Antibody variants against the flagellar chaperone FliS

The surface this antibody Fv covered on FliS, a flagellar secretion chaperone from Bacillota, was mostly helical. It combined hydrophobic side chains, several acidic and basic ones, and an adjoining loop. All structures here were predicted, and the binding outcomes were computed from them rather than measured.

Target: MDARGYQQYKQQSINSMTPGELLMLLYDELVKRSTLASIALEKQDWTTFEGALDRCIDIVNYLDETLDHKYPISHDLSRMYDYFTYELGRIKVGRNKKELERVRPMLADMRDAFRAAEKGGDASQEKQA

Starting design: VH: QVQLQESGPGLVKPSETLSLTCTVSGFSIRFYVLHWVRQAPGKGLEWLGVILLLGSTDYNTPFTSRLTISVDTSKNQFSLKLSSVTAADTAVYYCARSRKQGLEHWGQGTLVTVSS VL: EIVLTQSPDFQSVTPKEKVTITCRASQSVLSLLHWYQQKPDQSPKLLIKHASTLLSGIPSRFSGSGSGTDFTLTINSLEAEDAATYYCQQSDNNSYTFGQGTKLEIK

Here is the predicted structure of the unmutated complex.
């Protein structure tokens, strides 16, 4: 399979994801990139650090943009996403390790809450996270 | 800063395909929600469609059979193709980026005239 | 399809007056309604999102209110630079639609 065939196959496989699978992919990438930012901060690799946080901000903005506003929880999620983009932006400028390590677990907790709700199919489990 | 710029032919013949490209800068196109909107001369704004992560699209109902929106993340570009055009498709075409579902960033717009 | 109907279509107004433009949705759009200003030969400019949230840099004389089906854009003390066409836009139900526009002229 040549490069064009691979790209078509990859795109077709990705486009068949359920909304829950796409959501989990984005959250996994968010947490992964926040961990990369932590590693890069320790190494004072500022190019990698800023790139990783920019990607985190991009992902949070996308999650916020694609919320289904028919559900009341979307308002709480949107405020949480506003908080994350604000804090990640401040961390990027200030290079503050303590603030980054406060926010990273919150991102992971959100991921874990959505993972639990996807498996259980119960929205009440999302609220306990 | 965030910039969007439309480009493409300003004149298209009836029954042919209108093809436009939006080049973006100041952000990575991959994780953003992007739109095409048009405005016929002297008329109001008309939303054409949106492209999402992984190339997923939603089109305004009248255009579902004629409209294709696509993205090339490596070039930071997304594109519009509208087939089988008529004079009714003469308009200024805008690309835009939304945030909180409002269209905060717009291109300058490009006039496309459908004429023989 | 959600239809947005603006009133009035056109209004000629005196500077310093209060101007009210309405937008009525054919079904509830919750608070997912946004307002734009467009001056001649310019791209639209977002003024208000989510019915009432004023964007940064927009003069405080602009305000928005409403929810569900009935929405209002208010300009409390009109200035000459506010001569433009105003559009509402909804973003509910996986689609976007615009109202037909309200053109404001200054006497």
């Amino acid at each position: 399979m040549d490069a064009r065939g691979y790209q078509q196959y990859k795109q077709q496989s990705i486009n068949s994801m359920t909304p829950g699978e796409l959501l989990m992919l984005l959250y996994d990438e968010l947490v992964k990139r926040s961990t990369l930012a932590s590693i890069a901060l320790e190494k004072q690799d500022w190019t990698t650090f800023e790139g990783a946080l920019d990607r985190c901000i991009d992902i949070v903005n996308y999650l916020d943009e694609t919320l289904d506003h028919k559900y009341p929880i979307s308002h709480d999620l949107s405020r949480m996403y506003d908080y994350f983009t604000y804090e990640l932006g401040r961390i990027k400028v200030g290079r503050n390790k303590k603030e980054l390590e406060r926010v990273r677990p919150m991102l992971a907790d959100m991921r874990d809450a959505f993972r639990a709700a996807e498996k259980g199919g119960d929205a009440s489990q999302e609220k306990q996270a | 800063q965030v910039q969007l710029q439309e480009s493409g032919p300003g004149l298209v013949k009836p029954s042919e395909t209108l093809s436009l490209t939006c080049t973006v800068s100041g952000f990575s196109i991959r994780f953003y929600v992007l739109h095409w909107v048009r405005q016929a001369p002297g008329k109001g704004l008309e939303w054409l469609g949106v492209i999402l992560l992984l190339g997923s699209t939603d089109y305004n109902t009248p255009f579902t059979s004629r409209l294709t929106i696509s993205v090339d993340t490596s070039k930071n570009q997304f594109s519009l193709k509208l087939s089988s055009v008529t004079a009714a498709d003469t308009a200024v075409y805008y690309c835009a980026r939304s945030r909180k579902q409002g269209l905060e960033h717009w291109g300058q717009g490009t006039l496309v005239t459908v004429s023989s | 399809e959600i239809v947005l109907t603006q009133s009035p279509d056109f209004q000629s107004v005196t500077p310093k007056e209060k101007v009210t433009i309405t937008c009525r949705a054919s079904q509830s759009v919750l608070s997912l309604l946004h307002w734009y200003q467009q001056k001649p030969d310019q791209s639209p400019k977002l003024l208000i999102k989510h019915a009432s949230t004023l964007l940064s840099g927009i003069p405080s004389r602009f305000s928005g209110s409403g929810s569900g089906t009935d929405f209002t854009l208010t300009i409390n003390s009109l200035e000459a630079e506010d001569a433009a066409t105003y559009y509402c836009q909804q973003s509910d139900n996986n689609s976007y639609t615009f109202g037909q526009g309200t053109k404001l002229e200054i006497k």

Binder residues carry H: for the heavy chain or L: for the light chain, and target residues have no prefix. Numbering runs sequentially along each chain.

1. H:V33P/H:K100R changed a CDR-H1 valine resting on Y62 and E65, and a CDR-H3 lysine that formed salt bridges with D64 and D82 and hydrogen bonds with S78 and E65. With this pair adopted, FliS was predicted to be held more weakly. No reliable binding pose emerged, and the loss could not be divided between the edits.

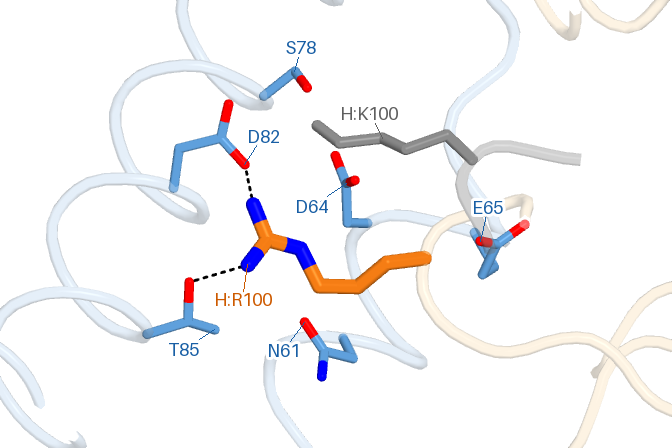
H:K100R is shown with the old side chain in gray, the new one in orange, and target residues, including D64, E65, S78 and D82, in blue. In every panel, a dashed line is a polar contact in that particular model; the discussion ignores those that don't recur across predictions.

2. H:Y32H/H:Q101M replaced a CDR-H1 tyrosine that lay against D58 and hydrogen-bonded to it, and a CDR-H3 glutamine linked to E65 by hydrogen bonds involving the backbones. Scored against the target, the variant showed a computed loss in affinity. Its placement was uncertain, so contacts offered no explanation.

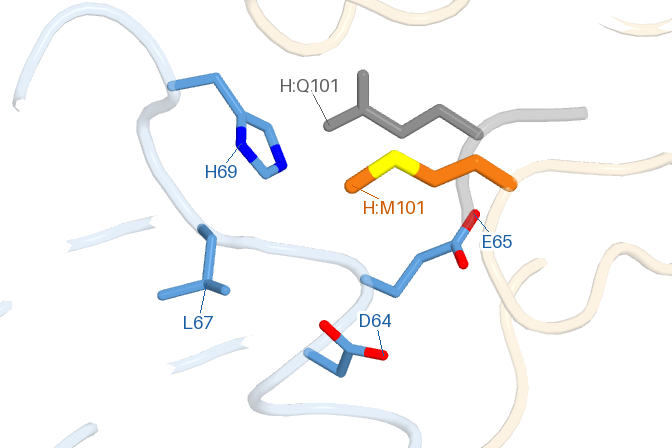
H:Q101M is shown near D64, E65, L67 and H69.

3. H:S98H altered a CDR-H3 serine hydrogen-bonded to E65. As far as predicted binding went, the edit was detrimental. The model gave no dependable pose, but a bulky ring may not have fitted where a small hydroxyl met the carboxylate.

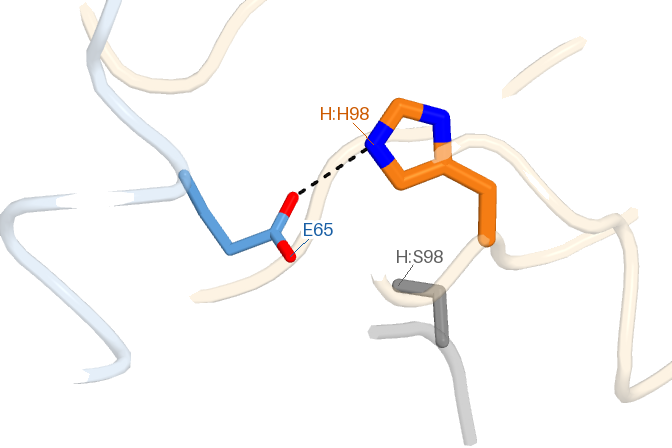
H:S98H is shown beside E65.

4. H:L53M exchanged a CDR-H2 leucine that nestled against L22, L26 and Y62, its backbone hydrogen-bonded to Y62. The design registered a predicted regression from the start, which remained the best design so far. New contacts could not be assigned, though this hydrophobic patch may prefer branched leucine to the more flexible methionine.

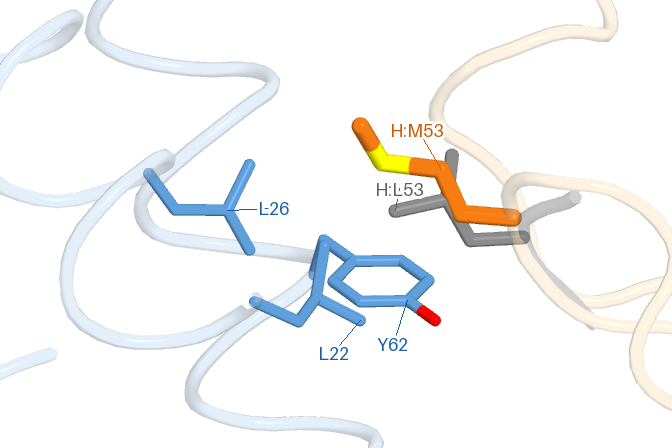
H:L53M is shown with L22, L26 and Y62.

5. H:Y32Q/H:Q101K again changed the tyrosine on D58 and the glutamine bonded to E65. Carrying both edits, the Fv was predicted to be a far stronger binder, and it became the best design so far. H:Q32 kept a hydrogen bond to D58 without the ring's packing, while H:K101 kept its backbone bond to E65 and reached H69. H:L53 and H:L54 lost touch with L22. A slimmer partner for D58 or added positive charge near an acidic surface could have helped, but neither edit was tested alone.

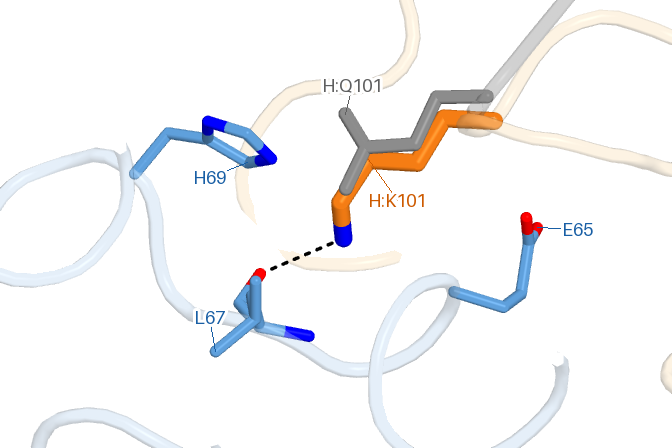
H:Q101K is shown with E65, L67 and H69.

6. H:Q32K replaced the new glutamine, hydrogen-bonded to D58. With lysine there, the target was expected to be held more weakly, so glutamine stayed. The lysine formed a salt bridge with D58, but H:R99 lost its contact with N61. The charge pair may not have repaid the disturbance nearby.

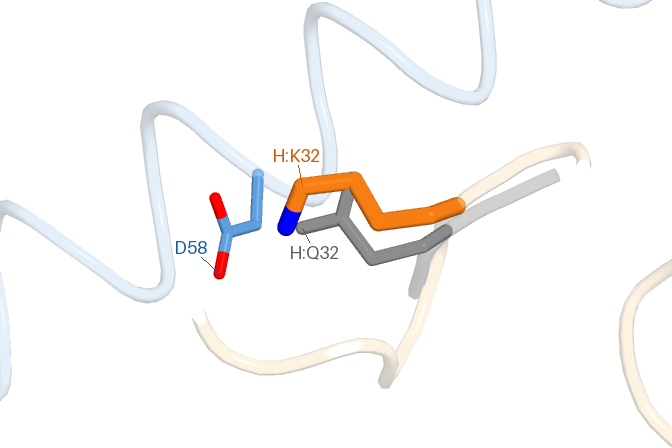
H:Q32K is shown beside D58.

7. H:L52R changed a CDR-H2 leucine that only grazed Y62. The variant showed a computed gain in affinity and was carried forward. Arginine settled against Y62, and H:R30 no longer sat close to the like-charged R55. Arginine's long chain and flat guanidinium group suit aromatic rings, so better packing plausibly contributed, perhaps along with reduced repulsion.

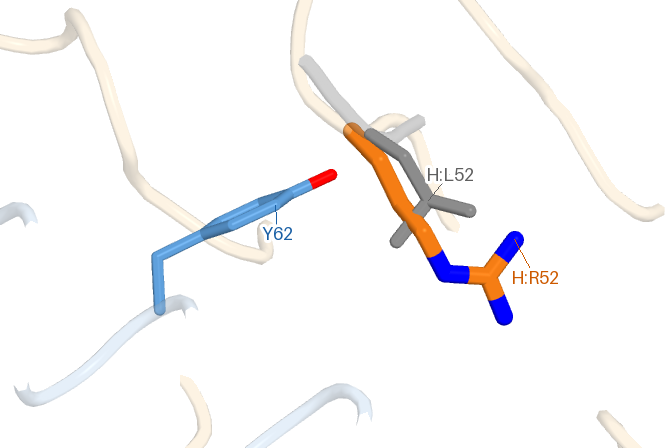
H:L52R is shown beside Y62.

8. H:F31E replaced the CDR-H1 phenylalanine lying across L26, R55, D58 and I59. For modelled binding, the edit was highly detrimental. No trustworthy pose resulted. Glutamate probably gave up the ring's hydrophobic packing while bringing a negative charge toward D58.

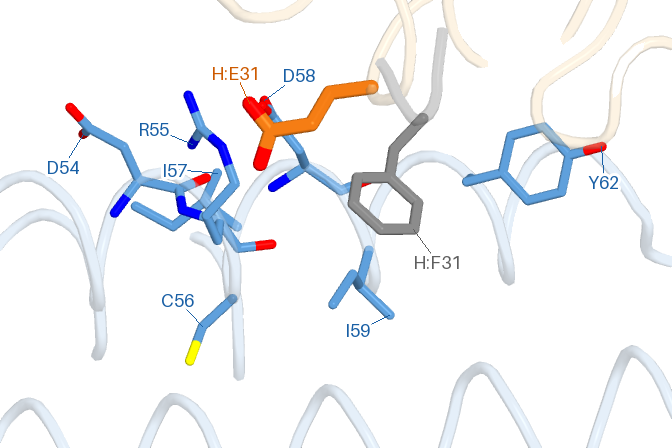
H:F31E is overlaid on the earlier design's pose, near R55, D58, I59 and Y62.

9. H:R99Y changed a CDR-H3 arginine that leaned on N61. The prediction was a large regression from the best design so far. The Fv adopted a different pose, with the tyrosine hydrogen-bonded to D58 and packed against D58 and Y62. These new contacts apparently could not make up for losing the earlier arrangement and a positive charge.

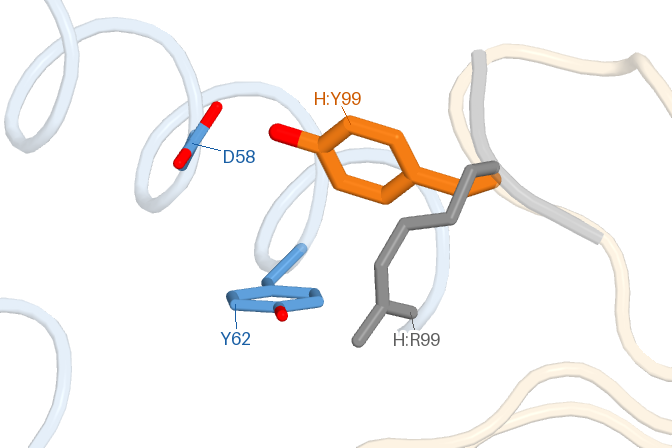
H:R99Y is shown with D58 and Y62, with the previous binder overlaid on the new pose.

10. H:R30E reversed the charge of a CDR-H1 residue that just brushed D58. Carrying it, the Fv was predicted to bind more strongly, and the edit was kept. The glutamate formed a salt bridge with R55. The likely lesson was that charge must be matched locally, since even a largely acidic site had a basic spot.

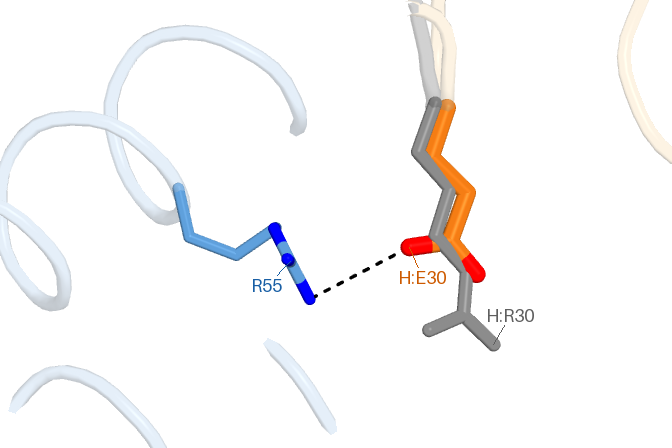
H:R30E is shown beside R55.

11. H:R52V/L:L32D changed the arginine against Y62 and a CDR-L1 leucine against H69. With these edits adopted, FliS was predicted to be held far more weakly. Valine still touched Y62, and aspartate both touched and hydrogen-bonded to H69, but L:Y96 lost its hydrogen bond to E65. That loss or the more negative overall charge might have been responsible, though neither edit could be singled out.

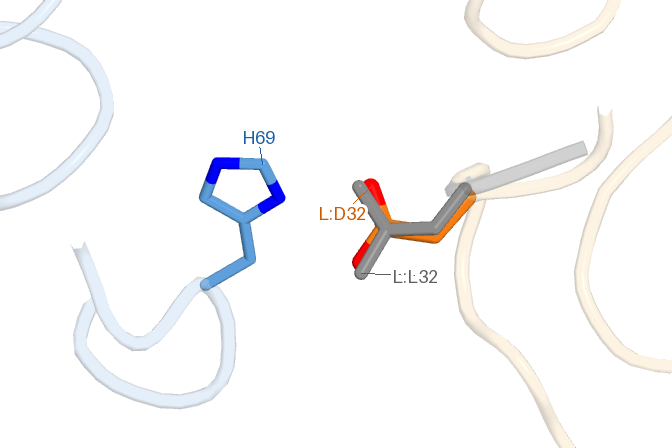
L:L32D is shown beside the target's H69.

12. H:V33P, this time alone, replaced the valine resting on Y62 and E65. Scored against the target, it gave a large loss in computed affinity. The Fv could not be placed with confidence. Proline restricts the backbone and lacks an amide hydrogen, so it may have distorted CDR-H1.

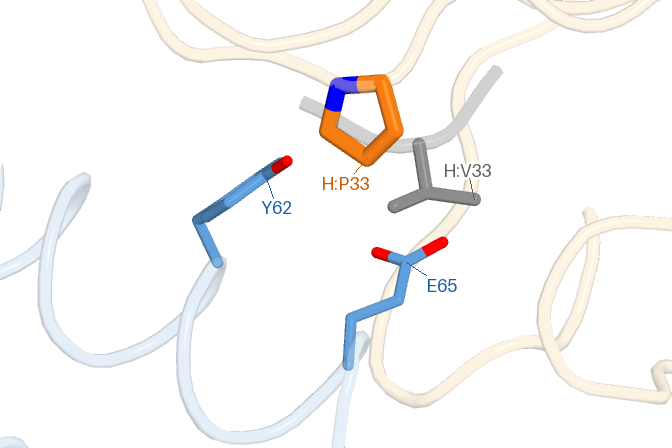
H:V33P is shown with Y62 and E65.

13. H:E30R/H:F31V changed the glutamate paired with R55 and the phenylalanine covering L26, R55, D58 and I59. As far as predicted binding went, the pair was severely detrimental, and its pose was unresolved. Arginine could have repelled R55, and valine was probably too small to replace the ring, but their effects were not separated.

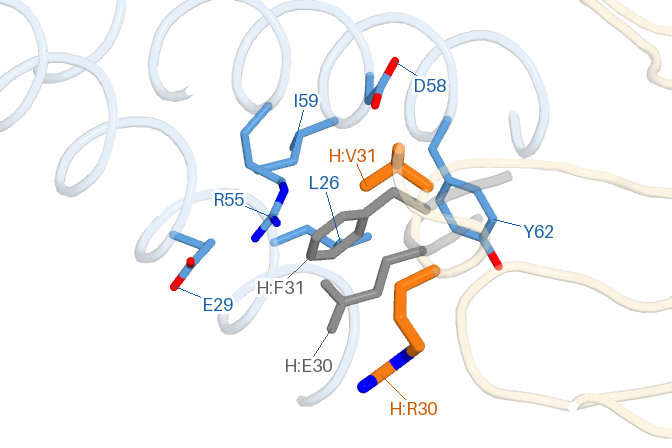
H:E30R/H:F31V is overlaid on the earlier design's pose, near L26, E29, R55, D58 and I59.

14. H:Q32R replaced the glutamine hydrogen-bonded to D58. The design registered a large predicted regression from the best design so far. Arginine made a salt bridge with D58, and H:F31 gained contact with Y62, but H:R99 left N61 and L:Y96 lost its bond to E65. As with lysine, a long cation here seemed to satisfy D58 at the expense of other contacts.

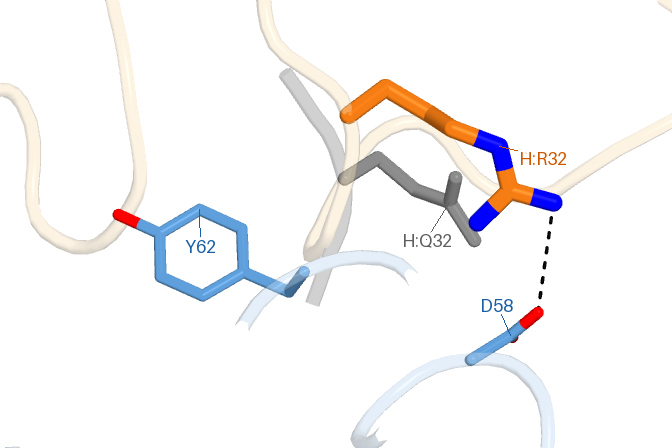
H:Q32R is shown with D58 and Y62.

The best design overall carried H:R30E/H:Y32Q/H:L52R/H:Q101K. Its interface was modelled with confidence, and its predicted binding ranked far above that of the start.

Final design: VH: QVQLQESGPGLVKPSETLSLTCTVSGFSIEFQVLHWVRQAPGKGLEWLGVIRLLGSTDYNTPFTSRLTISVDTSKNQFSLKLSSVTAADTAVYYCARSRKKGLEHWGQGTLVTVSS VL: EIVLTQSPDFQSVTPKEKVTITCRASQSVLSLLHWYQQKPDQSPKLLIKHASTLLSGIPSRFSGSGSGTDFTLTINSLEAEDAATYYCQQSDNNSYTFGQGTKLEIK

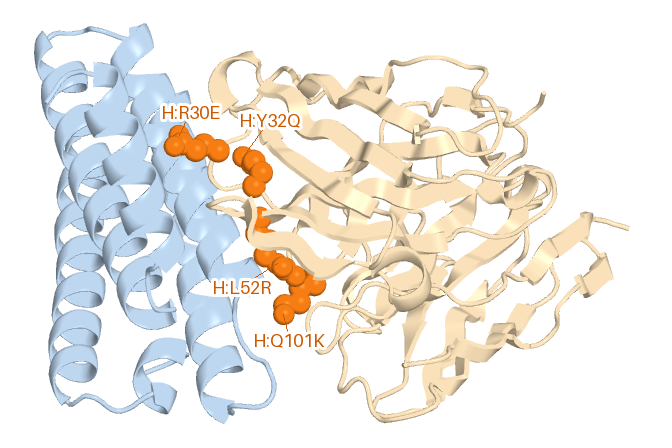
The final complex is shown with FliS in pale blue, the Fv in pale orange, and side chains that differ from the start as orange spheres.

On this face of FliS, the predictions favored hydrophobic packing by aromatic H:F31 and aliphatic H:V33 and H:L53 around L22, L26, I59 and Y62, with H:R52 also against Y62. They favored an acid at H:30 for R55, a neutral amide at H:32 for D58, and a small hydroxyl at H:98 for E65. The basic run of H:R99, H:K100 and H:K101 met the acidic D58, D64, E65 and D82, while the light chain added leucines against H69 and a hydrogen bond from L:Y96 to E65.

The predictions disfavored proline at H:33, losing the ring at H:31, methionine at H:53, histidine at H:98 and tyrosine at H:99. They also disfavored long cations at H:32, even when these formed a salt bridge.